Target, a SnoaL-like domain-containing protein from Bradyrhizobium: MTAQAMNRASAEPFVAAWCASWRKVDIDAVVGHFADDAQMRSPLALTLTGSPTVTGAENIRAYWRKAYGHIESADLKILSWSFDDTIARLTVWWQLGDTRASEFMDFDDAGRVVRSEAFYGK

Starting antibody Fv, numbered sequentially along each chain: VH: QITLKESGPTLVKPTQTLTLTCTFSGFSEYNILDKTSWIRQPPGKALEWLASIYNNNRKVYNPSLKSRLTVTKDTSKNQVVLTMTNMDPVDTATYYCARDDKGQLAYWGQGTLVTVSS VL: DIQMTQSPSSLSTSVGDRVTITCRASQDIDDFLAWYQQKPGKAPKLLIYDADKLQSGVASRFSGSGSGTDFTFTISSLQPEDVATYFCQQRRRSPLTFGQGTKLEIK

The two are predicted to dock like this:
């Protein structure tokens, strides 16, 4: 097994795996993509933790377990995605129920997520 | 300042359909994890969860009652509506709507007693 | 369905006493457990969430502990206004289920 930098070609299977993991609400699989000191920002985290920023993979795991741990499956749909090779940033547009949102992820040179941020629309 | 209030009939005859409305204010539809739930309590008995509807319109029903329940929402009116078919005297209870805070049923309406009797 | 069993069903004790109520889940619910207070003719009031976290605006004499299947609710020093029925509730799995309640009275 080899850690490799993300590029446009590797982003496609990453998006597929990320979506499949969230459809099963497999929090451990999702967190497995994150660097140990990664930051995740979400407006929803403010309600559960008092801050929109969650720092550290284990804190992110704890947050997602509390938010989603009782849900057995989700109807998550990927609407579109793009990847910028220059800055190693993935942007995903997704839908859950009536809610549409976007999320970006930044990667380190080993292909792990170091930062993510979700944006929720109307 | 979240407020919730249940409204609907207080007396229903057996076999009729009950329709209850929860009117609320002071919350946002932004958090897709937030939900409105219907819970009932027969006199002197434990609380029983009936159904929930999430901000993103996902609906979850108590399996023992699923065939009799429909929950809907109208965000323009700040209302959630419960419909329960084929009412029976055993369905006599106080019916509550409740709203989440941090995934918990933190805000409750005052409840409405529904009596099912001829 | 996950059954929630409370003990005792009723309890009578004195002002200032420590009160302990237990709740057992029929399956592992991690810490997805809440405690509620309900006074006659009133809606339940959330006191403790996620087993051990105090809800905002709730007096510090109330506390909770436990995980898995065995949970404890404690009032450190009973006050006259604590006369009520207390319920546990799990949110680990649908359907959401409640304990049968513990009626607390003052001698």
């Amino acid at each position: 097994m080899t850690a490799q930098a993300m590029n446009r070609a590797s982003a496609e299977p990453f998006v597929a795996a990320w979506c499949a993991s969230w459809r099963k609400v497999d929090i451990d699989a999702v967190v497995g993509h994150f660097a140990d000191d990664a930051q995740m920002r979400s407006p929803l985290a403010l309600t559960l933790t008092g801050s929109p920023t969650v720092t550290g993979a284990e804190n992110i795991r704890a947050y997602w377990r509390k938010a989603y741990g009782h849900i057995e499956s989700a109807d998550l749909k990927i609407l579109s995605w793009s990847f910028d090779d220059t800055i190693a940033r993935l942007t995903v547009w997704w839908q859950l129920g009536d809610t549409r949102a976007s999320e970006f992820m930044d990667f380190d040179d080993a292909g792990r997520v170091v930062r993510s941020e979700a944006f929720y629309g109307k | 300042q979240i407020t919730l209030k249940e409204s609907g009939p207080t007396l229903v005859k057996p076999t009729q359909t009950l329709t209850l409305t929860c009117t609320f204010s002071g919350f946002s539809e932004y958090n897709i994890l937030d939900k409105t739930s219907w819970i009932r309590q027969p006199p002197g008995k434990a609380l029983e969860w009936l159904a929930s509807i999430y901000n993103n319109n996902r609906k979850v029903y108590n399996p023992s009652l699923k065939s009799r329940l429909t929950v809907t929402k109208d965000t323009s009116k700040n209302q959630v509506v419960l419909t329960m078919t084929n009412m029976d005297p055993v369905d006599t209870a106080t019916y509550y709507c409740a709203r989440d805070d941090k995934g918990q049923l933190a805000y409750w309406g005052q409840g409405t007693l529904v009596t099912v009797s001829s | 369905d996950i059954q929630m069993t409370q003990s005792p069903s009723s309890l009578s004790t004195s002002v200032g006493d420590r009160v302990t109520i237990t709740c057992r889940a029929s399956q592992d619910i991690d810490d997805f457990l809440a405690w509620y207070q309900q006074k006659p003719g009133k809606a339940p009031k959330l006191l403790i969430y996620d087993a051990d976290k105090l809800q905002s605006g709730v007096a510090s004499r109330f506390s909770g502990s436990g995980s898995g299947t065995d949970f404890t609710f404690t009032i450190s020093s009973l006050q006259p206004e604590d006369v009520a029925t207390y319920f546990c509730q799990q949110r680990r799995r649908s359907p959401l289920t409640f304990g049968q309640g513990t009626k607390l009275e003052i001698k």

All structures and binding effects here come from computation, not measurement.

For the VH N56→F design, what is the direction of any change in binding?

Prediction: Binding deteriorates sharply. VH N56, in CDR-H2, shares a backbone-to-backbone hydrogen bond with target D98, and the phenylalanine design cannot be placed reliably. Such a bond needs no particular side chain, so it does not explain the loss. The starting Fv remains the template, the best design so far.

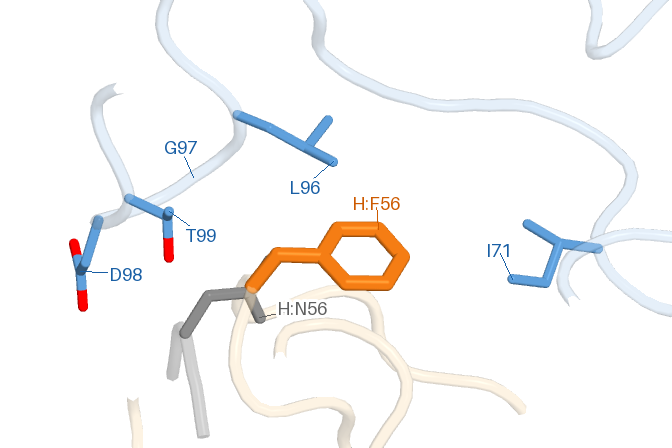
VH N56→F near target I71 and L96 to T99, with the old side chain gray, the new one orange and target residues blue. Throughout, dashed lines are the polar contacts of just the one model drawn; only those that persist from model to model count as bonds in the text.

Which way does binding move with VH Y30→R + VL R92→T?

Prediction: Downward. In the template, VH Y30 of CDR-H1 rests against target P43 and Y120, while VL R92 of CDR-L3 hydrogen-bonds to the backbone of target G69. The new arrangement is uncertain. Losing either the aromatic packing or arginine's reach could be responsible, and neither replacement is kept.

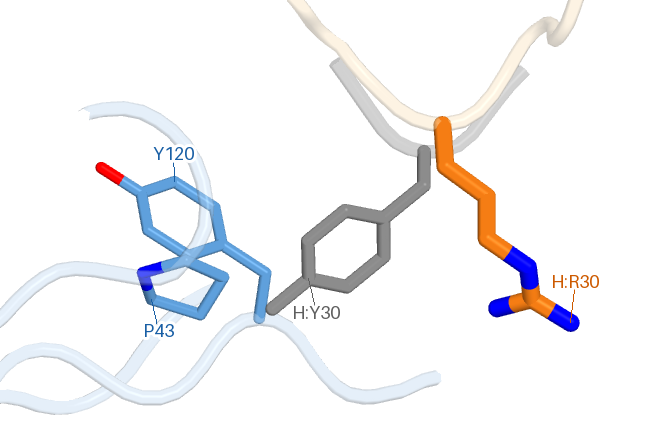
VH Y30→R beside target P43 and Y120.

Does VH N57→F + VH R58→L make the association with the target less stable?

Prediction: Yes, much less stable. In CDR-H2, VH N57 only grazes target D98, and VH R58 lies against target I71. With both polar side chains made hydrophobic, no dependable binding geometry emerges, leaving the cause unresolved. The template stands.

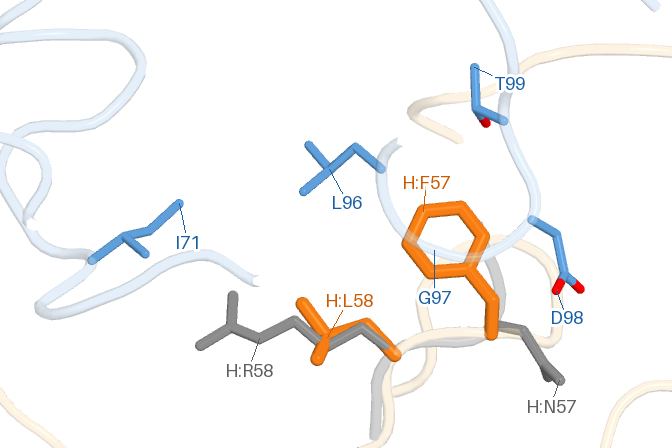
VH N57→F + VH R58→L, laid onto the template's pose, near target I71 and L96 to T99.

Is binding preserved, improved, or reduced following VH N56→H + VH D101→N?

Prediction: Greatly reduced. VH N56 bonds to the backbone of target D98, whereas VH D101, in CDR-H3, has no consistent target partner. The new complex is too uncertain to show whether the added ring or the removed charge matters. Both replacements are dropped.

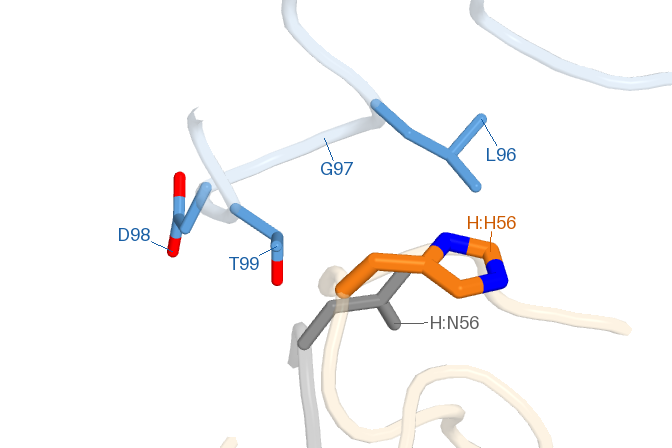
VH N56→H near target L96, G97, D98 and T99.

For VH I32→F, in what direction does binding change, if at all?

Prediction: Binding improves. VH I32, in CDR-H1, sits against target L44, T99 and Y120. Phenylalanine keeps these partners and also reaches target L96, suggesting that its larger ring fills this mostly hydrophobic patch better. This design becomes the template.

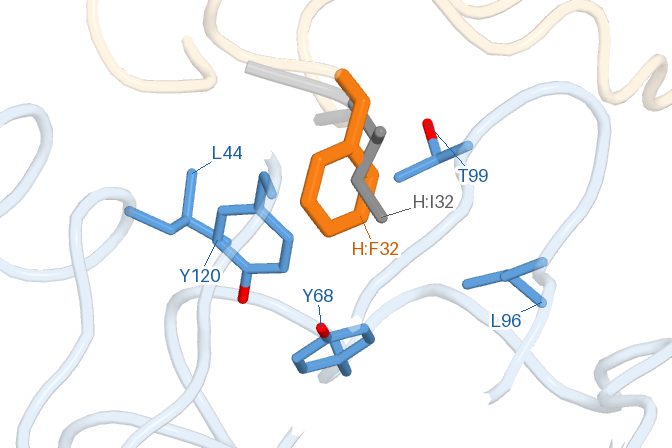
VH I32→F among target L44, Y68, L96, T99 and Y120.

Which direction does binding take with VH N31→T + VL R92→Q?

Prediction: Downward. Threonine at VH 31 retains asparagine's contact with target L44 and adds packing against T47. At VL 92, glutamine skims target G69 and H70, as arginine does in this template. However, VH Y30 loses its contact with target P43, which may outweigh the gain. The template is unchanged.

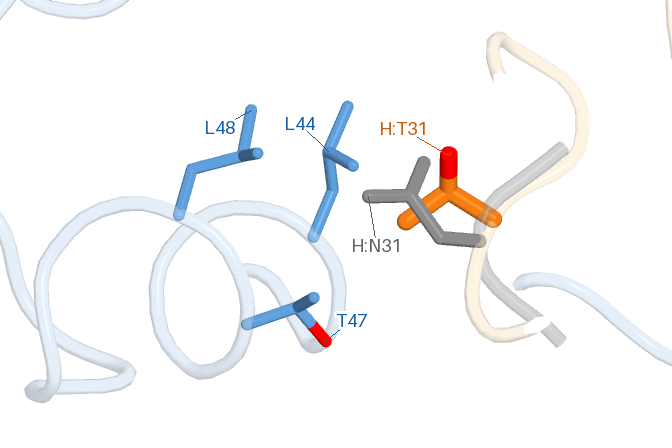
VH N31→T beside target L44, T47 and L48.

Does VH N31→R + VH N57→H destabilize the complex?

Prediction: Yes, severely. Arginine at VH 31 lies against target T47 instead of L44, while histidine at VH 57 keeps asparagine's contact with target D98. A long, charged side chain may suit the surface around target L44 poorly, but its effect is not isolated. Neither replacement is carried forward.

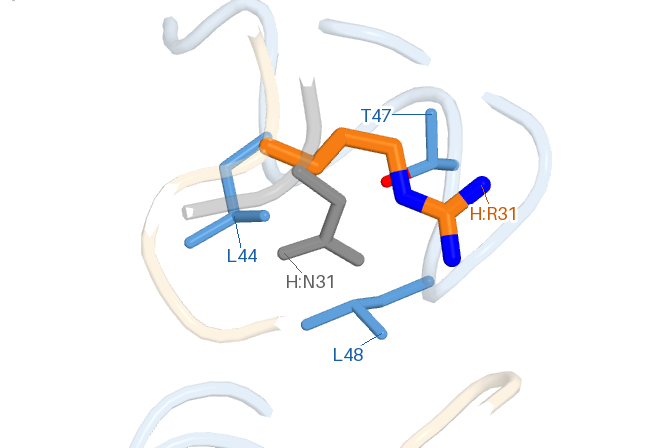
VH N31→R beside target L44, T47 and L48.

Following VH Y54→L + VL D31→W, is binding preserved, improved, or reduced?

Prediction: Reduced by a wide margin. VH Y54, in CDR-H2, hydrogen-bonds to target H70 and leans on I71. VL D31, in CDR-L1, forms a salt bridge with target K66. The design has no trustworthy placement, but leucine lacks the hydroxyl and tryptophan the charge, so either polar contact may matter. The template stays.

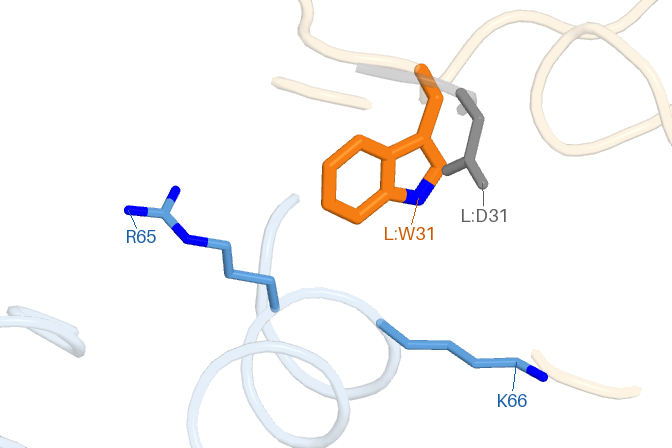
VL D31→W near target R65 and K66.

For VH N56→I, what is the direction of any change in binding?

Prediction: Binding deteriorates greatly. In this template, VH N56 hydrogen-bonds to the backbones of target L96 and D98. Isoleucine's position is unresolved, though its branching close to the main chain might disturb that pairing. Asparagine is retained.

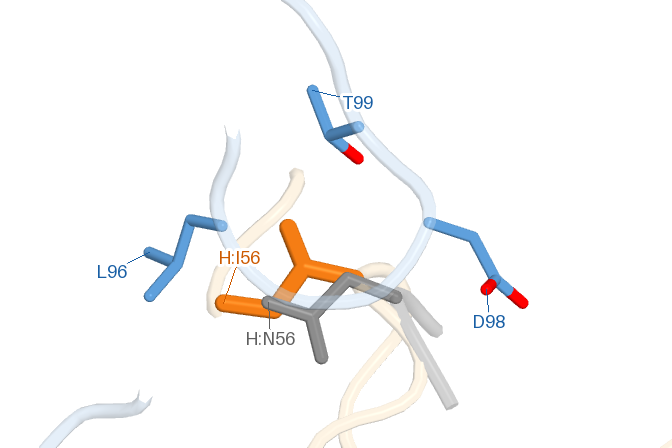
VH N56→I near target L96, D98 and T99.

Where does binding move with VH N56→E?

Prediction: Steeply downward. The bonds from VH N56 to target L96 and D98 give way to a complex that cannot be modelled with confidence. Repulsion between glutamate and the acidic target D98 is one possible reason. The replacement is discarded.

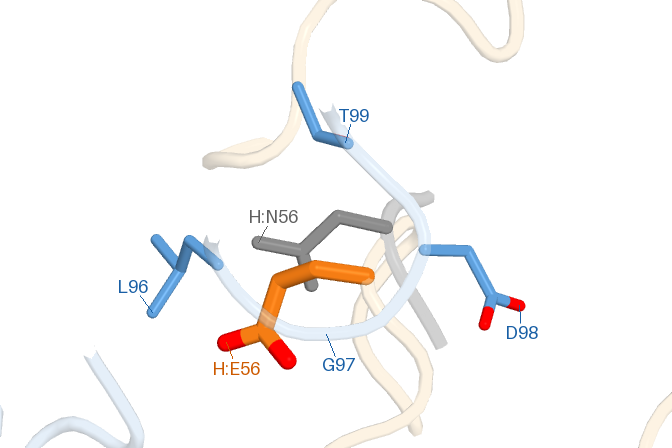
VH N56→E near target L96, G97, D98 and T99.

Does VH F32→V + VL D30→N make the association less stable?

Prediction: Yes, far less stable. VH F32 spans target L44, L96, T99 and Y120, and VL D30, in CDR-L1, forms a salt bridge with target R65. No reliable structure results. Valine probably underfills the patch and asparagine cannot pair charges, but their shares of the loss are unknown. The template holds.

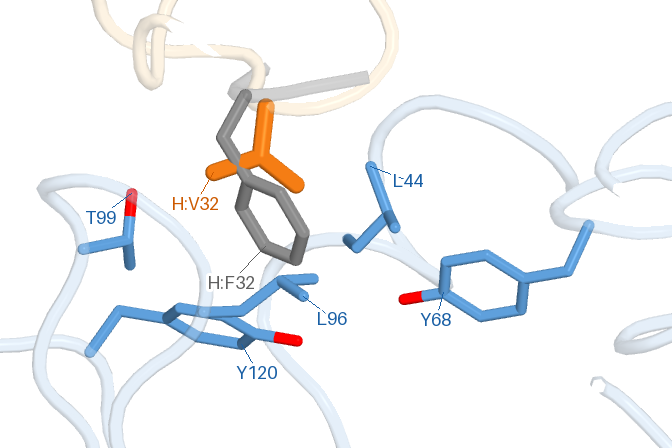
VH F32→V among target L44, Y68, L96, T99 and Y120.

Is binding preserved, improved, or reduced after VH F32→K?

Prediction: Strongly reduced. The ring that covers target L44, L96, T99 and Y120 becomes a flexible, charged chain with no clear placement. Burying a charge among these largely nonpolar residues is likely to be costly, and phenylalanine stays.

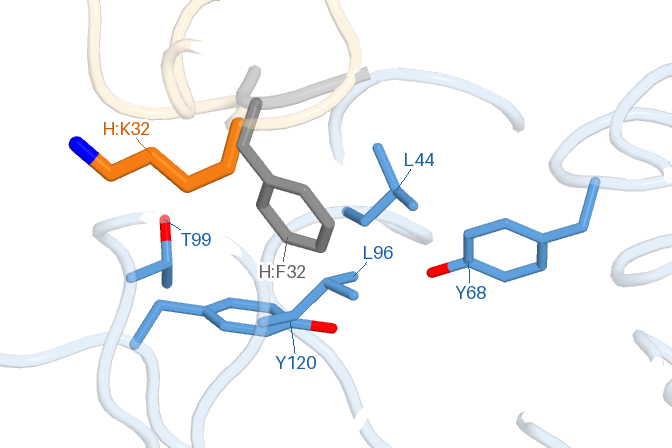
VH F32→K among target L44, Y68, L96, T99 and Y120.

For VL S94→H, does binding shift in either direction?

Prediction: There is essentially no change. Serine at this CDR-L3 position brushes target H70 and E72, and histidine brushes only H70. VH Y54 also loses its packing against target I71, at little apparent cost. VL 94 seems peripheral, and the template keeps serine.

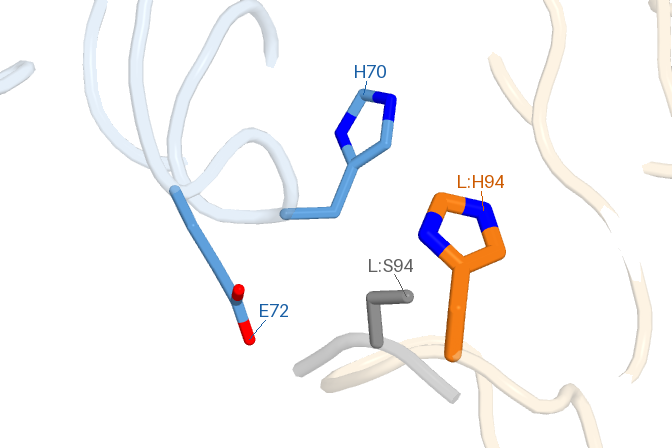
VL S94→H near target H70 and E72.

Which way does binding move with VH G103→L + VL D30→E?

Prediction: Upward. VH G103, in CDR-H3, makes no lasting target contact, whereas leucine reaches the nonpolar target residues L48 and A67. Glutamate at VL 30 preserves the salt bridge with target R65.

Elsewhere, VL R93 gains hydrogen bonds to the backbones of target G69 and H70 and settles against E72. VH Y54 loses its packing against target I71, and VH R58 its bond to the backbone of target S73. Added hydrophobic burial is a plausible reason for the gain, although neither replacement is tested alone. Both enter the new template.

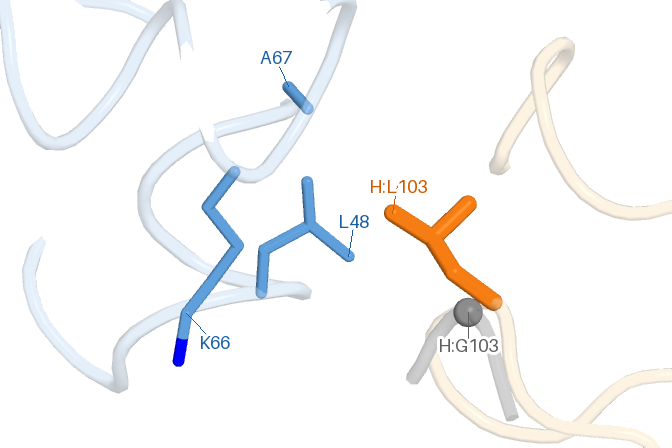
VH G103→L beside target L48, K66 and A67.

Does VL I29→V make the complex less stable?

Prediction: No, stability is about the same. Neither side chain at this CDR-L1 position engages the target consistently, so the small trim probably leaves the interface undisturbed. The template keeps isoleucine.

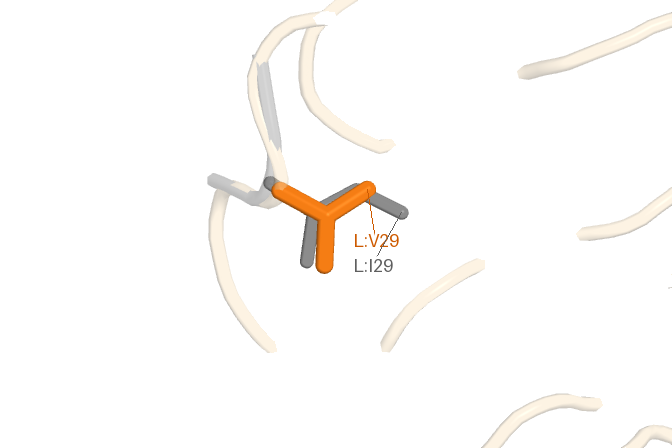
VL I29→V, with no target residue close enough to be drawn.

Is binding preserved, improved, or reduced following VH N56→F + VL S94→T?

Prediction: Preserved. Phenylalanine at VH 56 keeps the backbone bond with target D98 and trades the hydrogen bond to target L96 for packing against it. VL 94 has no regular target contact before or after. VH Y54 gains a hydrogen bond to target H70, and VH R58 one to the backbone of target S73.

VH N56→F is very damaging in the starting Fv, so its effect seems to depend on context, whether the adopted replacements or the accompanying threonine. With no clear gain, the template stays.

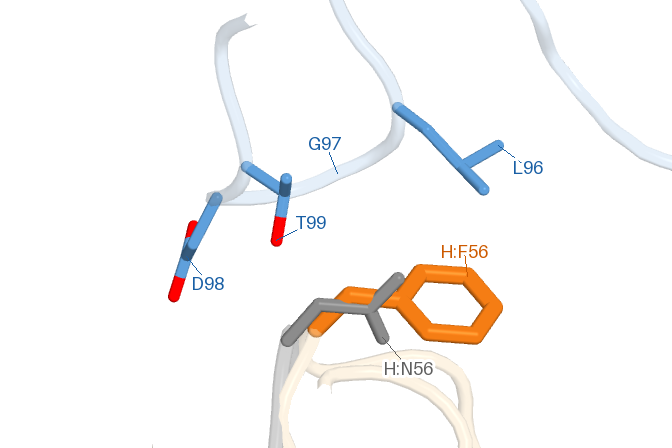
VH N56→F near target L96, G97, D98 and T99.

For VH R58→I + VH K102→M, what is the direction of any change in binding?

Prediction: Binding deteriorates. VH R58 only skims target I71 and S73, while isoleucine settles against target L96 and G97. In CDR-H3, VH K102 rests on target L48, but methionine merely grazes T47 and L48.

Although VH Y54 gains a hydrogen bond to target H70, packing is lost between VH Y30 and target P43, VH F32 and target L96, and VL F32 and target G69. These scattered losses may outweigh the gains, and neither replacement is kept.

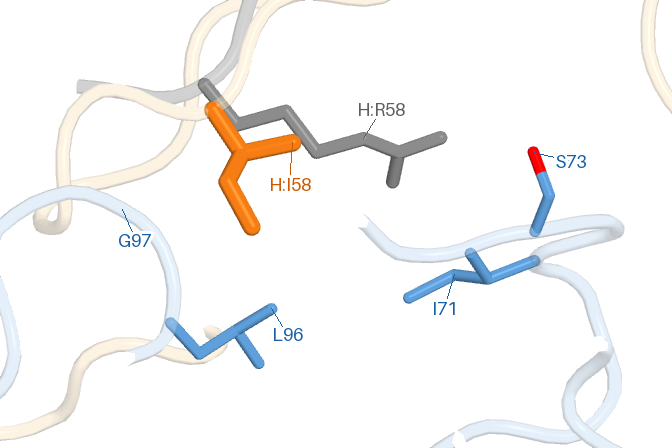
VH R58→I near target I71, S73, L96 and G97.

The best design overall carries VH I32→F + VH G103→L + VL D30→E. It is predicted to bind far better than the starting Fv, with moderate confidence in its modelled interface.

Its sequence: VH: QITLKESGPTLVKPTQTLTLTCTFSGFSEYNFLDKTSWIRQPPGKALEWLASIYNNNRKVYNPSLKSRLTVTKDTSKNQVVLTMTNMDPVDTATYYCARDDKLQLAYWGQGTLVTVSS VL: DIQMTQSPSSLSTSVGDRVTITCRASQDIEDFLAWYQQKPGKAPKLLIYDADKLQSGVASRFSGSGSGTDFTFTISSLQPEDVATYFCQQRRRSPLTFGQGTKLEIK

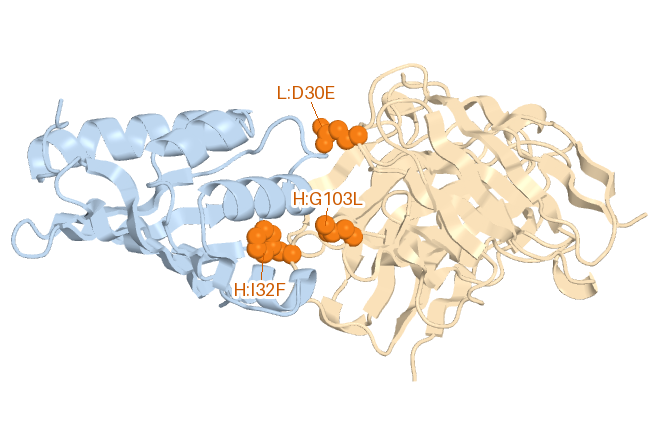
The final complex, with the target pale blue, the binder pale orange and VH I32→F + VH G103→L + VL D30→E as orange spheres.

Against this target, the predictions favor hydrophobic packing from VH and mostly charged contacts from VL. Phenylalanine at VH 32 covers target L44, L96, T99 and Y120, flanked by VH Y30 on target P43 and by VH N31 and L33 on target L44. Leucine at VH 103, adopted together with VL E30, joins VH K102 against target L48. Asparagine is the most dependable choice at VH 56, where it pairs with the backbones of target L96 and D98.

In VL, the favored design sets acidic E30 and D31 against target R65, and D50 against target K66. Arginines at VL 92 and 93 hydrogen-bond to the target backbone around G69, and VL R93 also pairs with target E72.

The predictions argue against lysine at VH 32 and isoleucine or glutamate at VH 56, where phenylalanine is tolerated only in a later background. With less certainty, because the replacements come in pairs, they also disfavor shrinking VH 32, removing the acids at VL 30 and 31, making VH 58 hydrophobic, and replacing VH N31 or VL R92.